An arginine on a loop of DicC, a DNA-binding transcriptional regulator from Enterobacterales, reaches toward the antibody Fv considered here and is met by heavy-chain glutamates. Predicted interface quality, rather than measured affinity, decides every outcome below, and the structures too are computed. Residues are numbered sequentially along each chain, without an antibody numbering scheme.

The target: MKKTEVLAHFSGTSATGKALGISKSTVSLWGEKVPWQYALLISEITGGSLKFSRADYSERFGFLSSTTTAK

The starting design: VH: QVQLVQSGAEVKKPGASVKVSCKGSGYNSFFLALHWVRQAPGQRLEWIGEILRFDREAKYNQKFKGRVTLTVDISASTAYMELSSLRSEDTAVYYCAREQLYLELLFSYLIWGQGTLVTVSS VL: DVVMTQSPLSLPVTPGEPASISCRSSQSLLDSYGNNQLNWYLQKPGQSPQLLIYGASNRASGVPDRFSGSGSGTDFTLKISRVEAEDVGVYYCMQMLYTPLTFGQGTKVEIK

Predicted starting complex, target first:
Amino acid sequence: MKKTEVLAHFSGTSATGKALGISKSTVSLWGEKVPWQYALLISEITGGSLKFSRADYSERFGFLSSTTTAK
Amino acid sequence: QVQLVQSGAEVKKPGASVKVSCKGSGYNSFFLALHWVRQAPGQRLEWIGEILRFDREAKYNQKFKGRVTLTVDISASTAYMELSSLRSEDTAVYYCAREQLYLELLFSYLIWGQGTLVTVSS
Amino acid sequence: DVVMTQSPLSLPVTPGEPASISCRSSQSLLDSYGNNQLNWYLQKPGQSPQLLIYGASNRASGVPDRFSGSGSGTDFTLKISRVEAEDVGVYYCMQMLYTPLTFGQGTKVEIK
């Protein structure tokens, strides 16, 4: 989920912070990709208009590294 | 505060299945995931899997792949874990745990149910 | 899988004395934001685990200030400055950075 898409949806950093219940300073510190925890929250509160995708966050959802011990 | 109430203890024979329920107050509030964890006697806590509320998609520890199914009924505020083809090694206390977020700090933590003892004996 | 190793596994303590529990991970638990995804839980006798410390060093709400967490990356420590009778139980470190989520063996703290 891209920061630019989120800021466009909520109409800026302050409005995004208010919608999520976090400071606008925290929103401003996001990189290009929104943290997965916030991406999930945003998908919930927007009813899927901004979509969380597991594929964007492979480090948390299983695309990070293949540990060789398959079972 | 969120409280998770699990179904009661179960005694099963090898080869049977068990379905443990986890009912939570406050399921209408946001949480990241619901996890299931077990502890067999004398063993460490072991992660079984997680299910996201948003998409109801589960991810399983490969150790349990093919034997475990996680589901969520949002309207009933209840999650379920079903474990099939039970063996004596599956005797354990089974916990559900809700993953919460400290929003400003990006830290996740677990809130745990009371546990459900599942005993598998012949 | 990330292997979590606690030491000691059994810790008998005289009330009022300090306690220290070590936890080591087989991989760094620093996420891409510089946060350690390492939590400490206490399971008191007959109860479910409850959160003590999140992010290696932050006390959860309602946790007494005699509990403190420290460490970063792969080496973490939980300290109790003065053990009280209500502190008995099993202490677990847990990593939340990688799936499967993995736990230390537990450290049983008991009054001697």
């Amino acid at each position: 989920m891209k920061k630019t898409e989120v800021l466009a949806h909520f109409s800026g950093t302050s409005a995004t912070g208010k919608a999520l219940g976090i400071s606008k300073s925290t929103v401003s510190l996001w990189g290009e990709k929104v943290p997965w925890q916030y991406a999930l929250l945003i998908s919930e509160i927007t009813g899927g208009s901004l979509k969380f995708s597991r594929a964007d966050y492979s480090e948390r959802f299983g695309f990070l590294s293949s540990t060789t011990t398959a079972k | 505060q969120v409280q998770l109430v699990q179904s009661g203890a179960e005694v099963k024979k090898p080869g049977a299945s068990v379905k443990v329920s986890c009912k939570g107050s406050g399921y209408n509030s946001f949480f990241l995931a619901l996890h299931w964890v077990r502890q067999a006697p004398g063993q460490r806590l072991e992660w079984i899997g997680e299910i996201l509320r948003f998409d109801r998609e589960a991810k399983y520890n490969q150790k349990f792949k093919g034997r475990v199914t996680l589901t969520v009924d949002i309207s009933a505020s209840t999650a379920y874990m079903e474990l099939s083809s039970l063996r004596s090694e599956d005797t354990a206390v089974y916990y559900c745990a809700r993953e919460q977020l400290y929003l400003e700090l990006l830290f996740s933590y677990l809130i745990w149910g009371q546990g459900t003892l599942v005993t598998v004996s012949s | 899988d990330v292997v979590m190793t606690q030491s000691p596994l059994s810790l008998p303590v005289t009330p009022g004395e300090p306690a220290s529990i070590s936890c080591r991970s087989s991989q760094s638990l620093l996420d891409s934001y510089g946060n350690n995804q390492l939590n400490w839980y206490l399971q008191k006798p007959g109860q479910s685990p409850q959160l003590l410390i999140y992010g290696a060093s932050n006390r959860a709400s309602g946790v007494p200030d005699r509990f403190s967490g420290s460490g970063s990356g792969t080496d973490f420590t939980l300290k109790i400055s003065r053990v009280e009778a209500e502190d008995v139980g099993v202490y677990y470190c847990m990593q939340m950075l990688y799936t499967p989520l993995t736990f230390g063996q537990g450290t049983k703290v008991e009054i001697k």

That arginine is target Arg60. The starting design also forms salt bridges with target Arg54 and Glu44, and lays nonpolar side chains along the target helix that carries Trp36, Gln37, Tyr38, Leu40 and Leu41.

The first mutant combines heavy-chain R53K with light-chain M96E. Arg53 forms the salt bridge with target Glu44, while Met96 only grazes target Arg60. Computationally, the mutant binds comparably to the starting design, which is retained. Lys53 preserves the bridge and Glu96 adds one to Arg60, but the pose shifts and heavy-chain Phe30 leaves target Leu40 and Leu41. Gains and losses may cancel.

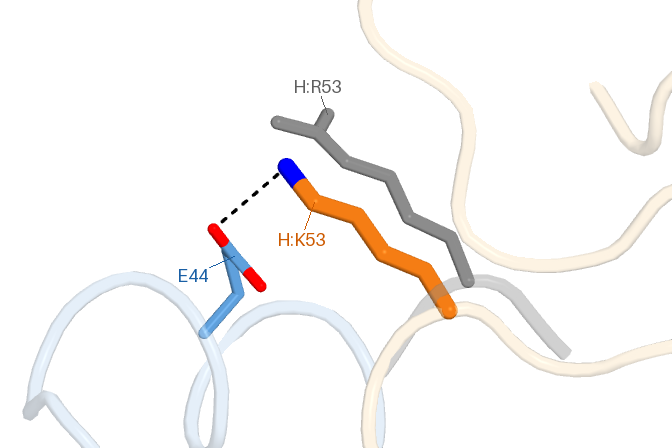
Heavy-chain R53K beside target Glu44, with the old side chain gray, the new one orange and the target blue. Throughout, dashed lines are the polar contacts of just the one model drawn; the text counts only contacts that most of the models share.

Heavy-chain E57W and light-chain Y33V replace a glutamate whose backbone hydrogen-bonds to target Arg54 and a tyrosine resting on target Pro35. This mutant is predicted to bind about as strongly as the starting design and is set aside. Trp57 lies against target Arg54, Phe61 and Ser66, whereas Val33 scarcely reaches Pro35. Packing lost elsewhere in the shifted pose may also offset the new aromatic surface.

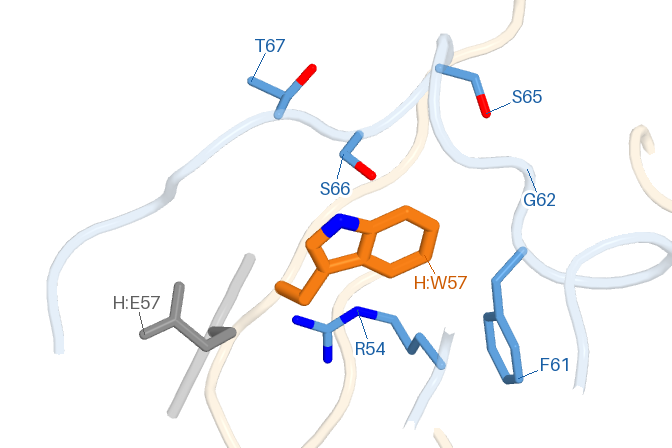
Heavy-chain E57W near target Arg54, Phe61 and Ser66.

Heavy-chain L52Q+F54N puts amides where Leu52 touches target Arg54 and Phe61, and where Phe54 covers target Leu40, Ser43 and Phe52. Binding is expected to decrease relative to the starting design. Neither amide makes more than glancing contact, which suggests that this largely hydrophobic patch needs a nonpolar partner at one or both positions.

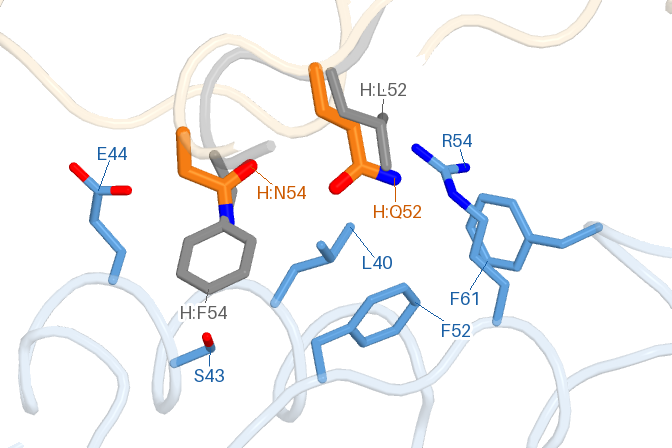
Heavy-chain L52Q+F54N facing target Leu40, Phe52, Arg54 and Phe61.

In heavy-chain H35Q+L103W, the original histidine brushes target Arg60 and the leucine's backbone hydrogen-bonds to target Tyr38. When the pair is modeled, the complex is destabilized. Gln35 remains peripheral, Trp103 loses the hydrogen bond, and heavy-chain Phe30 slips off target Leu40 and Glu44. The bulky indole may displace its loop, although neither replacement is tested alone.

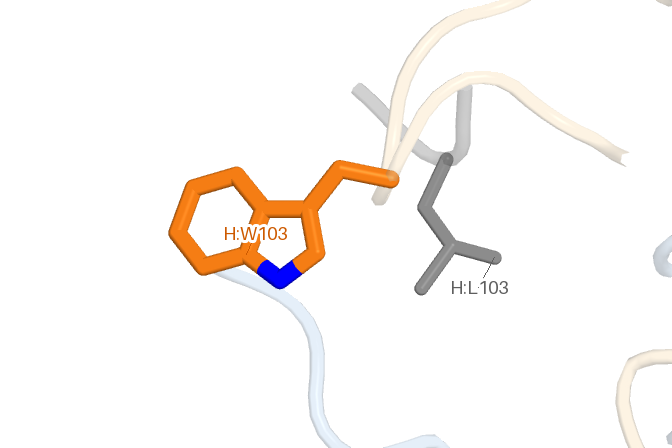
Heavy-chain L103W, with the old binder laid onto the new pose.

Heavy-chain E50F+L101K alters a salt-bridge partner of target Arg60 and a leucine lying against target Gln37, respectively. With these replacements, the binder is predicted to grip the target far worse. No reliable pose emerges, so the new contacts are unknown. Removing a countercharge from Arg60 and placing a charge at a packing position are both plausible causes.

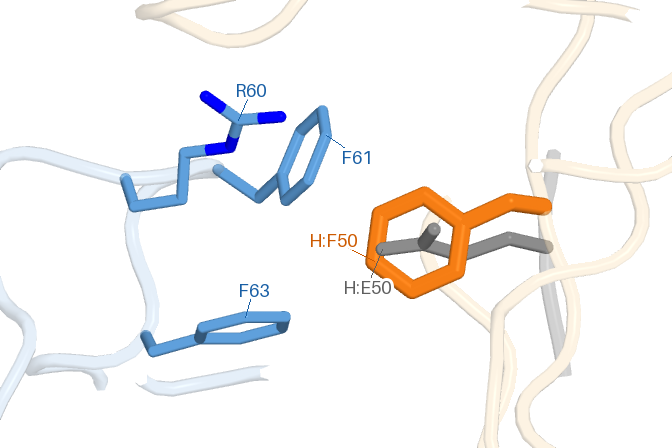
Heavy-chain E50F near target Arg60, Phe61 and Phe63.

Heavy-chain H35Y+D55W enlarges the histidine at the edge of target Arg60 and the aspartate paired with target Arg54. In the computation, this mutant binds unfavorably compared with the starting design. Its placement is too uncertain for contacts to explain the result, though either aromatic ring might crowd the interface.

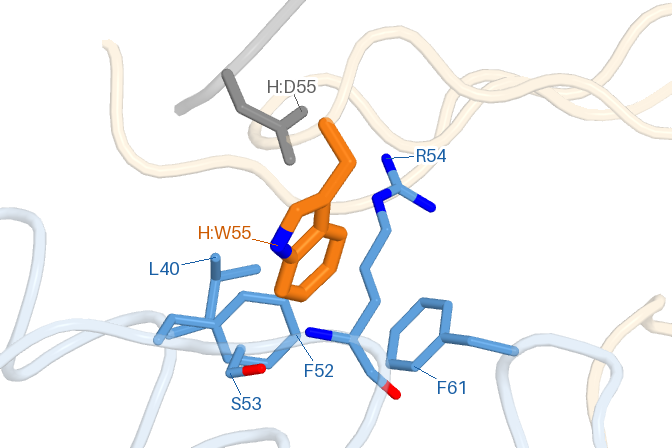
Heavy-chain D55W, laid onto the earlier design's pose, near target Phe52, Arg54 and Phe61.

Heavy-chain K59W and light-chain M96W introduce tryptophans where both original residues skim target Arg60, the lysine also approaching target Phe61 and Gly62. Predicted binding is weaker than for the starting design. The complex again cannot be placed with confidence; there may be too little room for such large rings around Arg60.

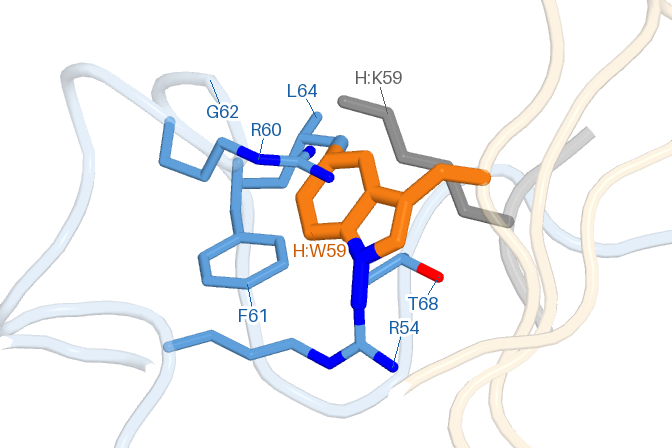
Heavy-chain K59W near target Arg60, Phe61 and Gly62.

Heavy-chain H35E+L52Y changes the histidine bordering target Arg60 and the leucine seated on target Arg54 and Phe61. Binding is expected to stay level, and the starting design remains the best design so far. Glu35 finds no lasting partner, while Tyr52 keeps the Phe61 contact and hydrogen-bonds to Arg60. Unlike glutamine, tyrosine appears to supply enough nonpolar surface here.

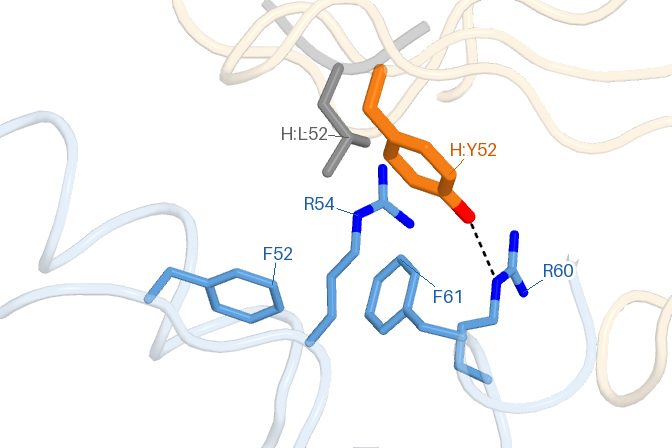
Heavy-chain L52Y among target Phe52, Arg54, Arg60 and Phe61.

Heavy-chain F30L+L32I acts along the target helix, where Phe30 touches target Leu40, Leu41 and Glu44, and Leu32 touches target Trp36, Gln37 and Leu40. The modeled complex is about as stable as before, and the pair is not kept. Leu30 disengages and Ile32 holds only Trp36, but heavy-chain Leu103 and Leu106 gain contacts with target Tyr38 and Gln37. The ring at position 30 seems dispensable when the pose can adjust.

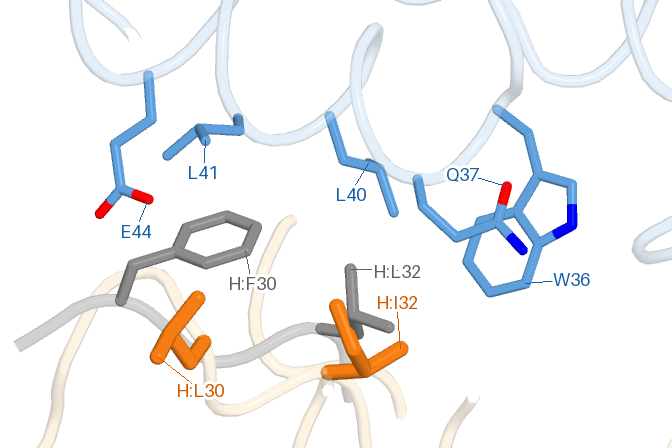
Heavy-chain F30L+L32I along target Trp36, Gln37, Leu40, Leu41 and Glu44.

Heavy-chain F30I+E104G removes that same ring along with a glutamate that leans on target Ile22 and hydrogen-bonds to target Ser23 and Thr26. This binder is predicted to grip better and becomes the best design so far. Ile30 has no persistent contact, but the backbone of Gly104 takes over the hydrogen bond to target Tyr38 from heavy-chain Leu103. In the shifted pose, heavy-chain Leu32 reaches target Leu41 and heavy-chain Leu52 reaches target Phe52. Glycine may let the loop settle closer, though its effect cannot be separated from that of F30I.

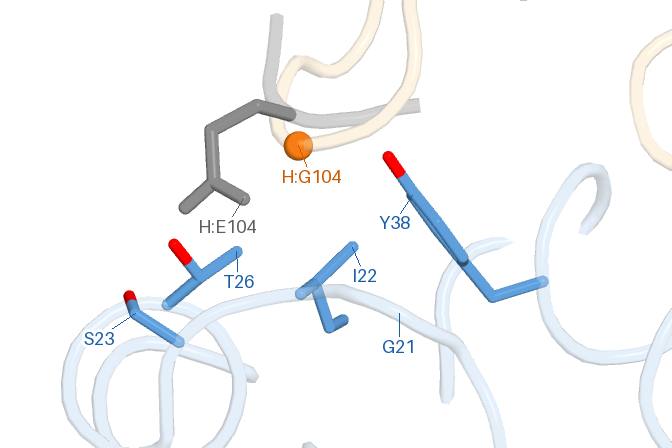
Heavy-chain E104G near target Ile22, Ser23, Thr26 and Tyr38.

On this background, heavy-chain E57R accompanies light-chain L97V. Glu57 now holds target Arg54 by a salt bridge as well as through its backbone, and Leu97 lightly touches target Glu59 and Arg60. Computed binding compares unfavorably with the best design so far. Val97 stays marginal, while Arg57 keeps the backbone bond but brings a positive charge close to Arg54. Since neutral tryptophan is tolerated in an earlier mutant, repulsion is the likely cost.

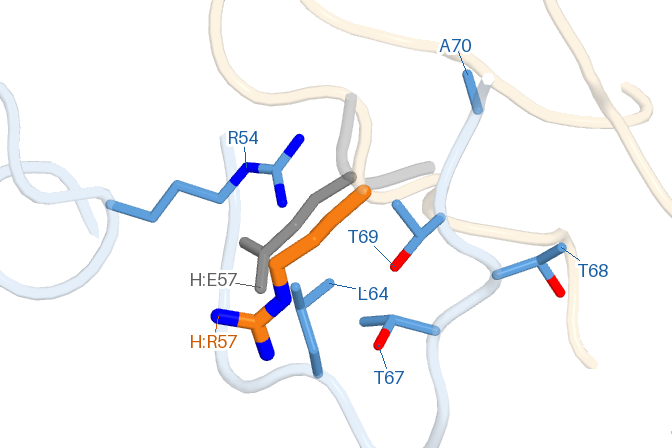
Heavy-chain E57R near target Arg54 and Thr67.

Heavy-chain D55S and light-chain M96L replace the aspartate bridged to target Arg54 and the methionine on the fringe of target Arg60. The mutant is predicted to bind as strongly as the best design so far, which stands. Ser55 loses touch with the target and Leu96 adds little. The bridge appears expendable, perhaps because hydrogen bonds form elsewhere, to target Glu59 and Arg60.

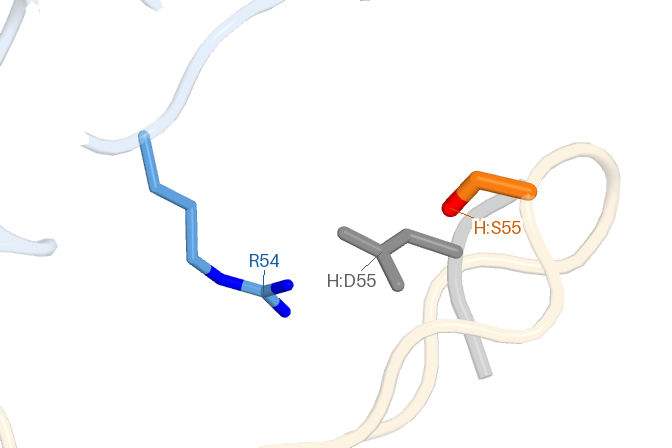
Heavy-chain D55S beside target Arg54.

Heavy-chain F54V is paired with light-chain Q27F. In the current pose Phe54 rests only on target Glu44, and Gln27 has no regular contact with the target. Modeling shows a stabilized complex, and both replacements are carried forward. Val54 fits against target Leu40 and Phe52 as well as Glu44, while Phe27 stays unengaged. The compact valine is the likelier contributor, probably seating where the ring no longer does, but no mutant isolates it.

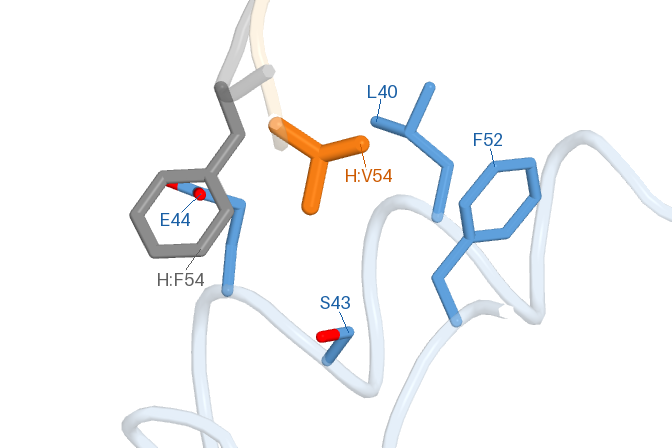
Heavy-chain F54V facing target Leu40, Ser43, Glu44 and Phe52.

Heavy-chain D55I and light-chain Y98F remove the carboxylate paired with target Arg54 and the hydroxyl of a ring lying on target Glu59. The predicted grip is about the same, so neither is adopted. Phe98 keeps its contact, and Ile55 meets target Phe52 as heavy-chain Val54 leaves it. One hydrophobic contact seems simply to substitute for another.

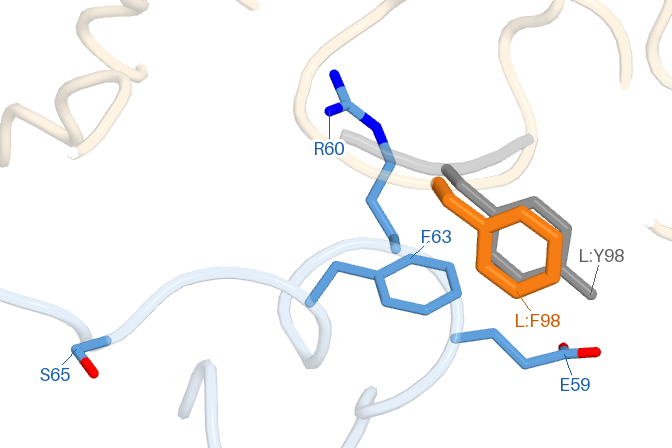
Light-chain Y98F near target Glu59, Arg60 and Phe63.

Heavy-chain G104I+F107L changes the glycine bonded to target Tyr38 and a phenylalanine without a stable target contact. Computationally, the mutant binds far less favorably than the best design so far. Leu107 remains unengaged, while Ile104 and neighboring Leu105 both lose their backbone hydrogen bonds to Tyr38, and heavy-chain Leu101 comes off that ring. A branched side chain at position 104 probably prevents the close approach that glycine allows.

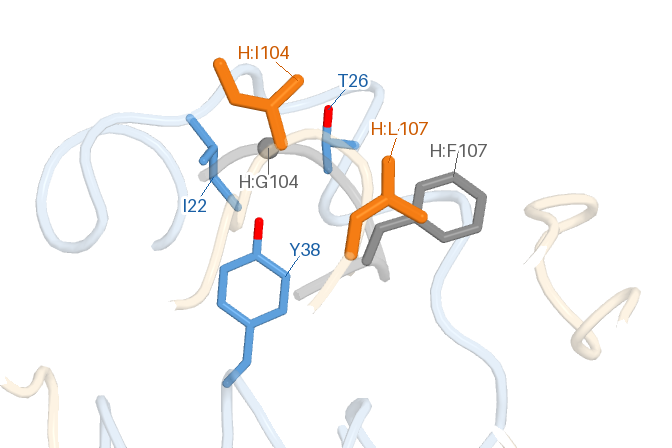
Heavy-chain G104I+F107L near target Ile22, Thr26 and Tyr38.

Light-chain M96N+T99G returns to target Arg60, which Met96 grazes and Thr99 engages through packing and a hydrogen bond to the arginine's backbone. Binding is expected to increase, making this the best design so far. Asn96 makes only faint contacts, but Gly99 bonds backbone to backbone with target Glu59 and Arg60. The pose shifts, bringing heavy-chain Gln62 onto target Ser65. Removing a side chain may again let the main chain draw closer, although Asn96 could contribute.

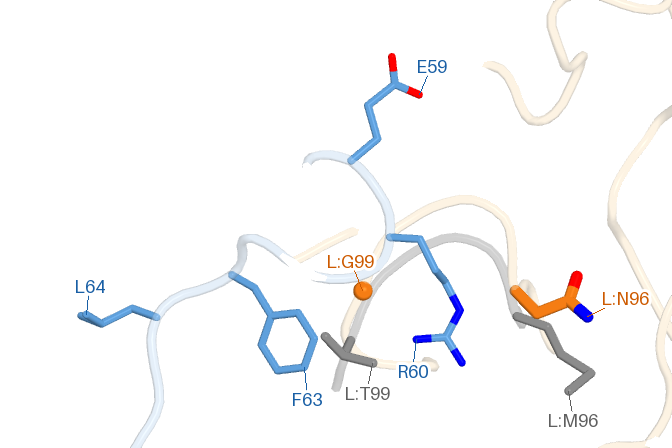
Light-chain M96N+T99G near target Glu59, Arg60 and Phe63.

Heavy-chain L52K+L106M replaces two leucines. Leu52 sits among target Phe52, Arg54 and Phe61; Leu106 lies on target Pro35 and Tyr38, with its backbone bonded to target Gln37. The mutant is predicted to bind far less strongly than the best design so far. There is no trustworthy pose to inspect, but a lysine among aromatic rings and beside an arginine is a likelier culprit than the conservative methionine.

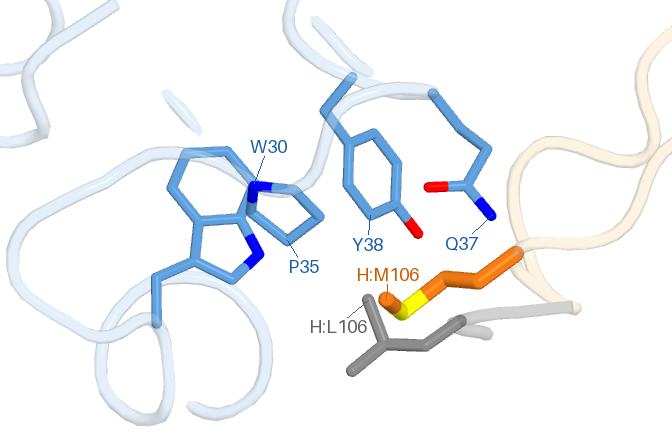
Heavy-chain L106M near target Trp30, Pro35, Gln37 and Tyr38.

Heavy-chain K59Q is combined with light-chain Y33T. Lys59 now lies along target Phe63 and Ser65, while Tyr33 covers target Trp30 and Pro35 and hydrogen-bonds to the backbone of target Gly31. When these are modeled, the complex is destabilized. Gln59 gains hydrogen bonds to target Arg54 and the Phe61 backbone, but Thr33 merely brushes target Leu29. Loss of the tyrosine is the probable cause; Y33V may be tolerated earlier because the ring there touches only Pro35, or because E57W compensates.

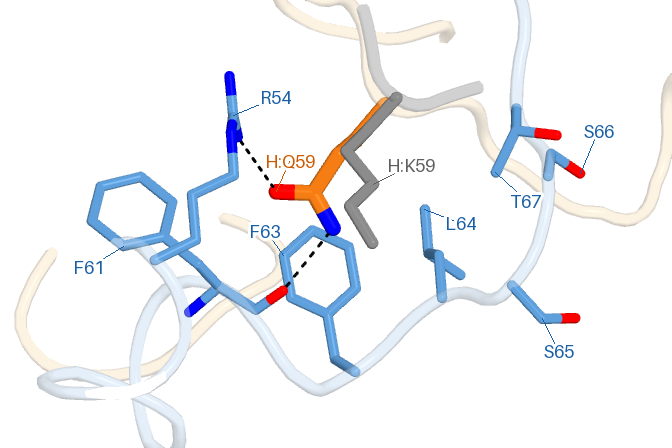
Heavy-chain K59Q near target Arg54, Phe61, Phe63 and Ser65.

The best design overall carries heavy-chain F30I+F54V+E104G and light-chain Q27F+M96N+T99G. It is predicted to bind far better than the starting design, and its interface is modeled with confidence.

Its sequence: VH: QVQLVQSGAEVKKPGASVKVSCKGSGYNSIFLALHWVRQAPGQRLEWIGEILRVDREAKYNQKFKGRVTLTVDISASTAYMELSSLRSEDTAVYYCAREQLYLGLLFSYLIWGQGTLVTVSS VL: DVVMTQSPLSLPVTPGEPASISCRSSFSLLDSYGNNQLNWYLQKPGQSPQLLIYGASNRASGVPDRFSGSGSGTDFTLKISRVEAEDVGVYYCMQNLYGPLTFGQGTKVEIK

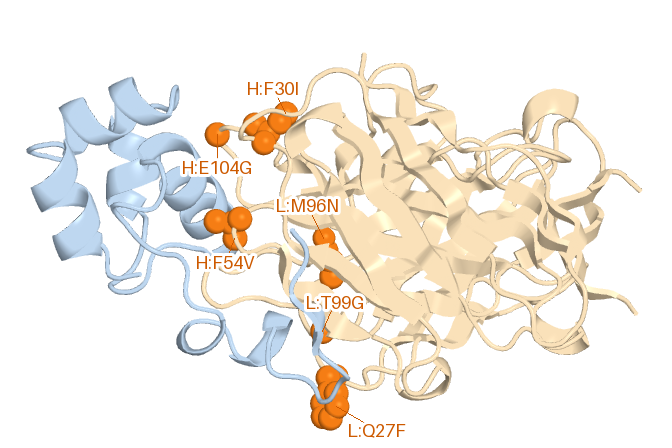
The whole final complex, with the target pale blue, the binder pale orange and the side chains that differ from the start as orange spheres.

Against DicC, the predictions favor acidic partners for the target's arginines: heavy-chain Glu50 and Glu99 at Arg60, and heavy-chain Glu57 at Arg54, where the bridge from heavy-chain Asp55 appears optional. Target Glu44 pairs with either arginine or lysine at heavy-chain position 53. Around these charges they favor nonpolar packing, with heavy-chain Leu32, Leu101 and Leu106 along the target helix, leucine or tyrosine at heavy-chain position 52, a compact valine at 54, and light-chain Tyr33 over target Trp30 and Pro35.

They also favor glycine where the binder's backbone makes the contact, at heavy-chain position 104 against target Tyr38 and at light-chain position 99 against target Glu59 and Arg60. They disfavor positive charge near target Arg54, polar side chains on the hydrophobic patches, a branched residue at heavy-chain position 104, and large rings beside Arg60 at heavy-chain positions 35, 50 and 59 or light-chain position 96. Because every replacement comes paired with another, each of these preferences remains an inference.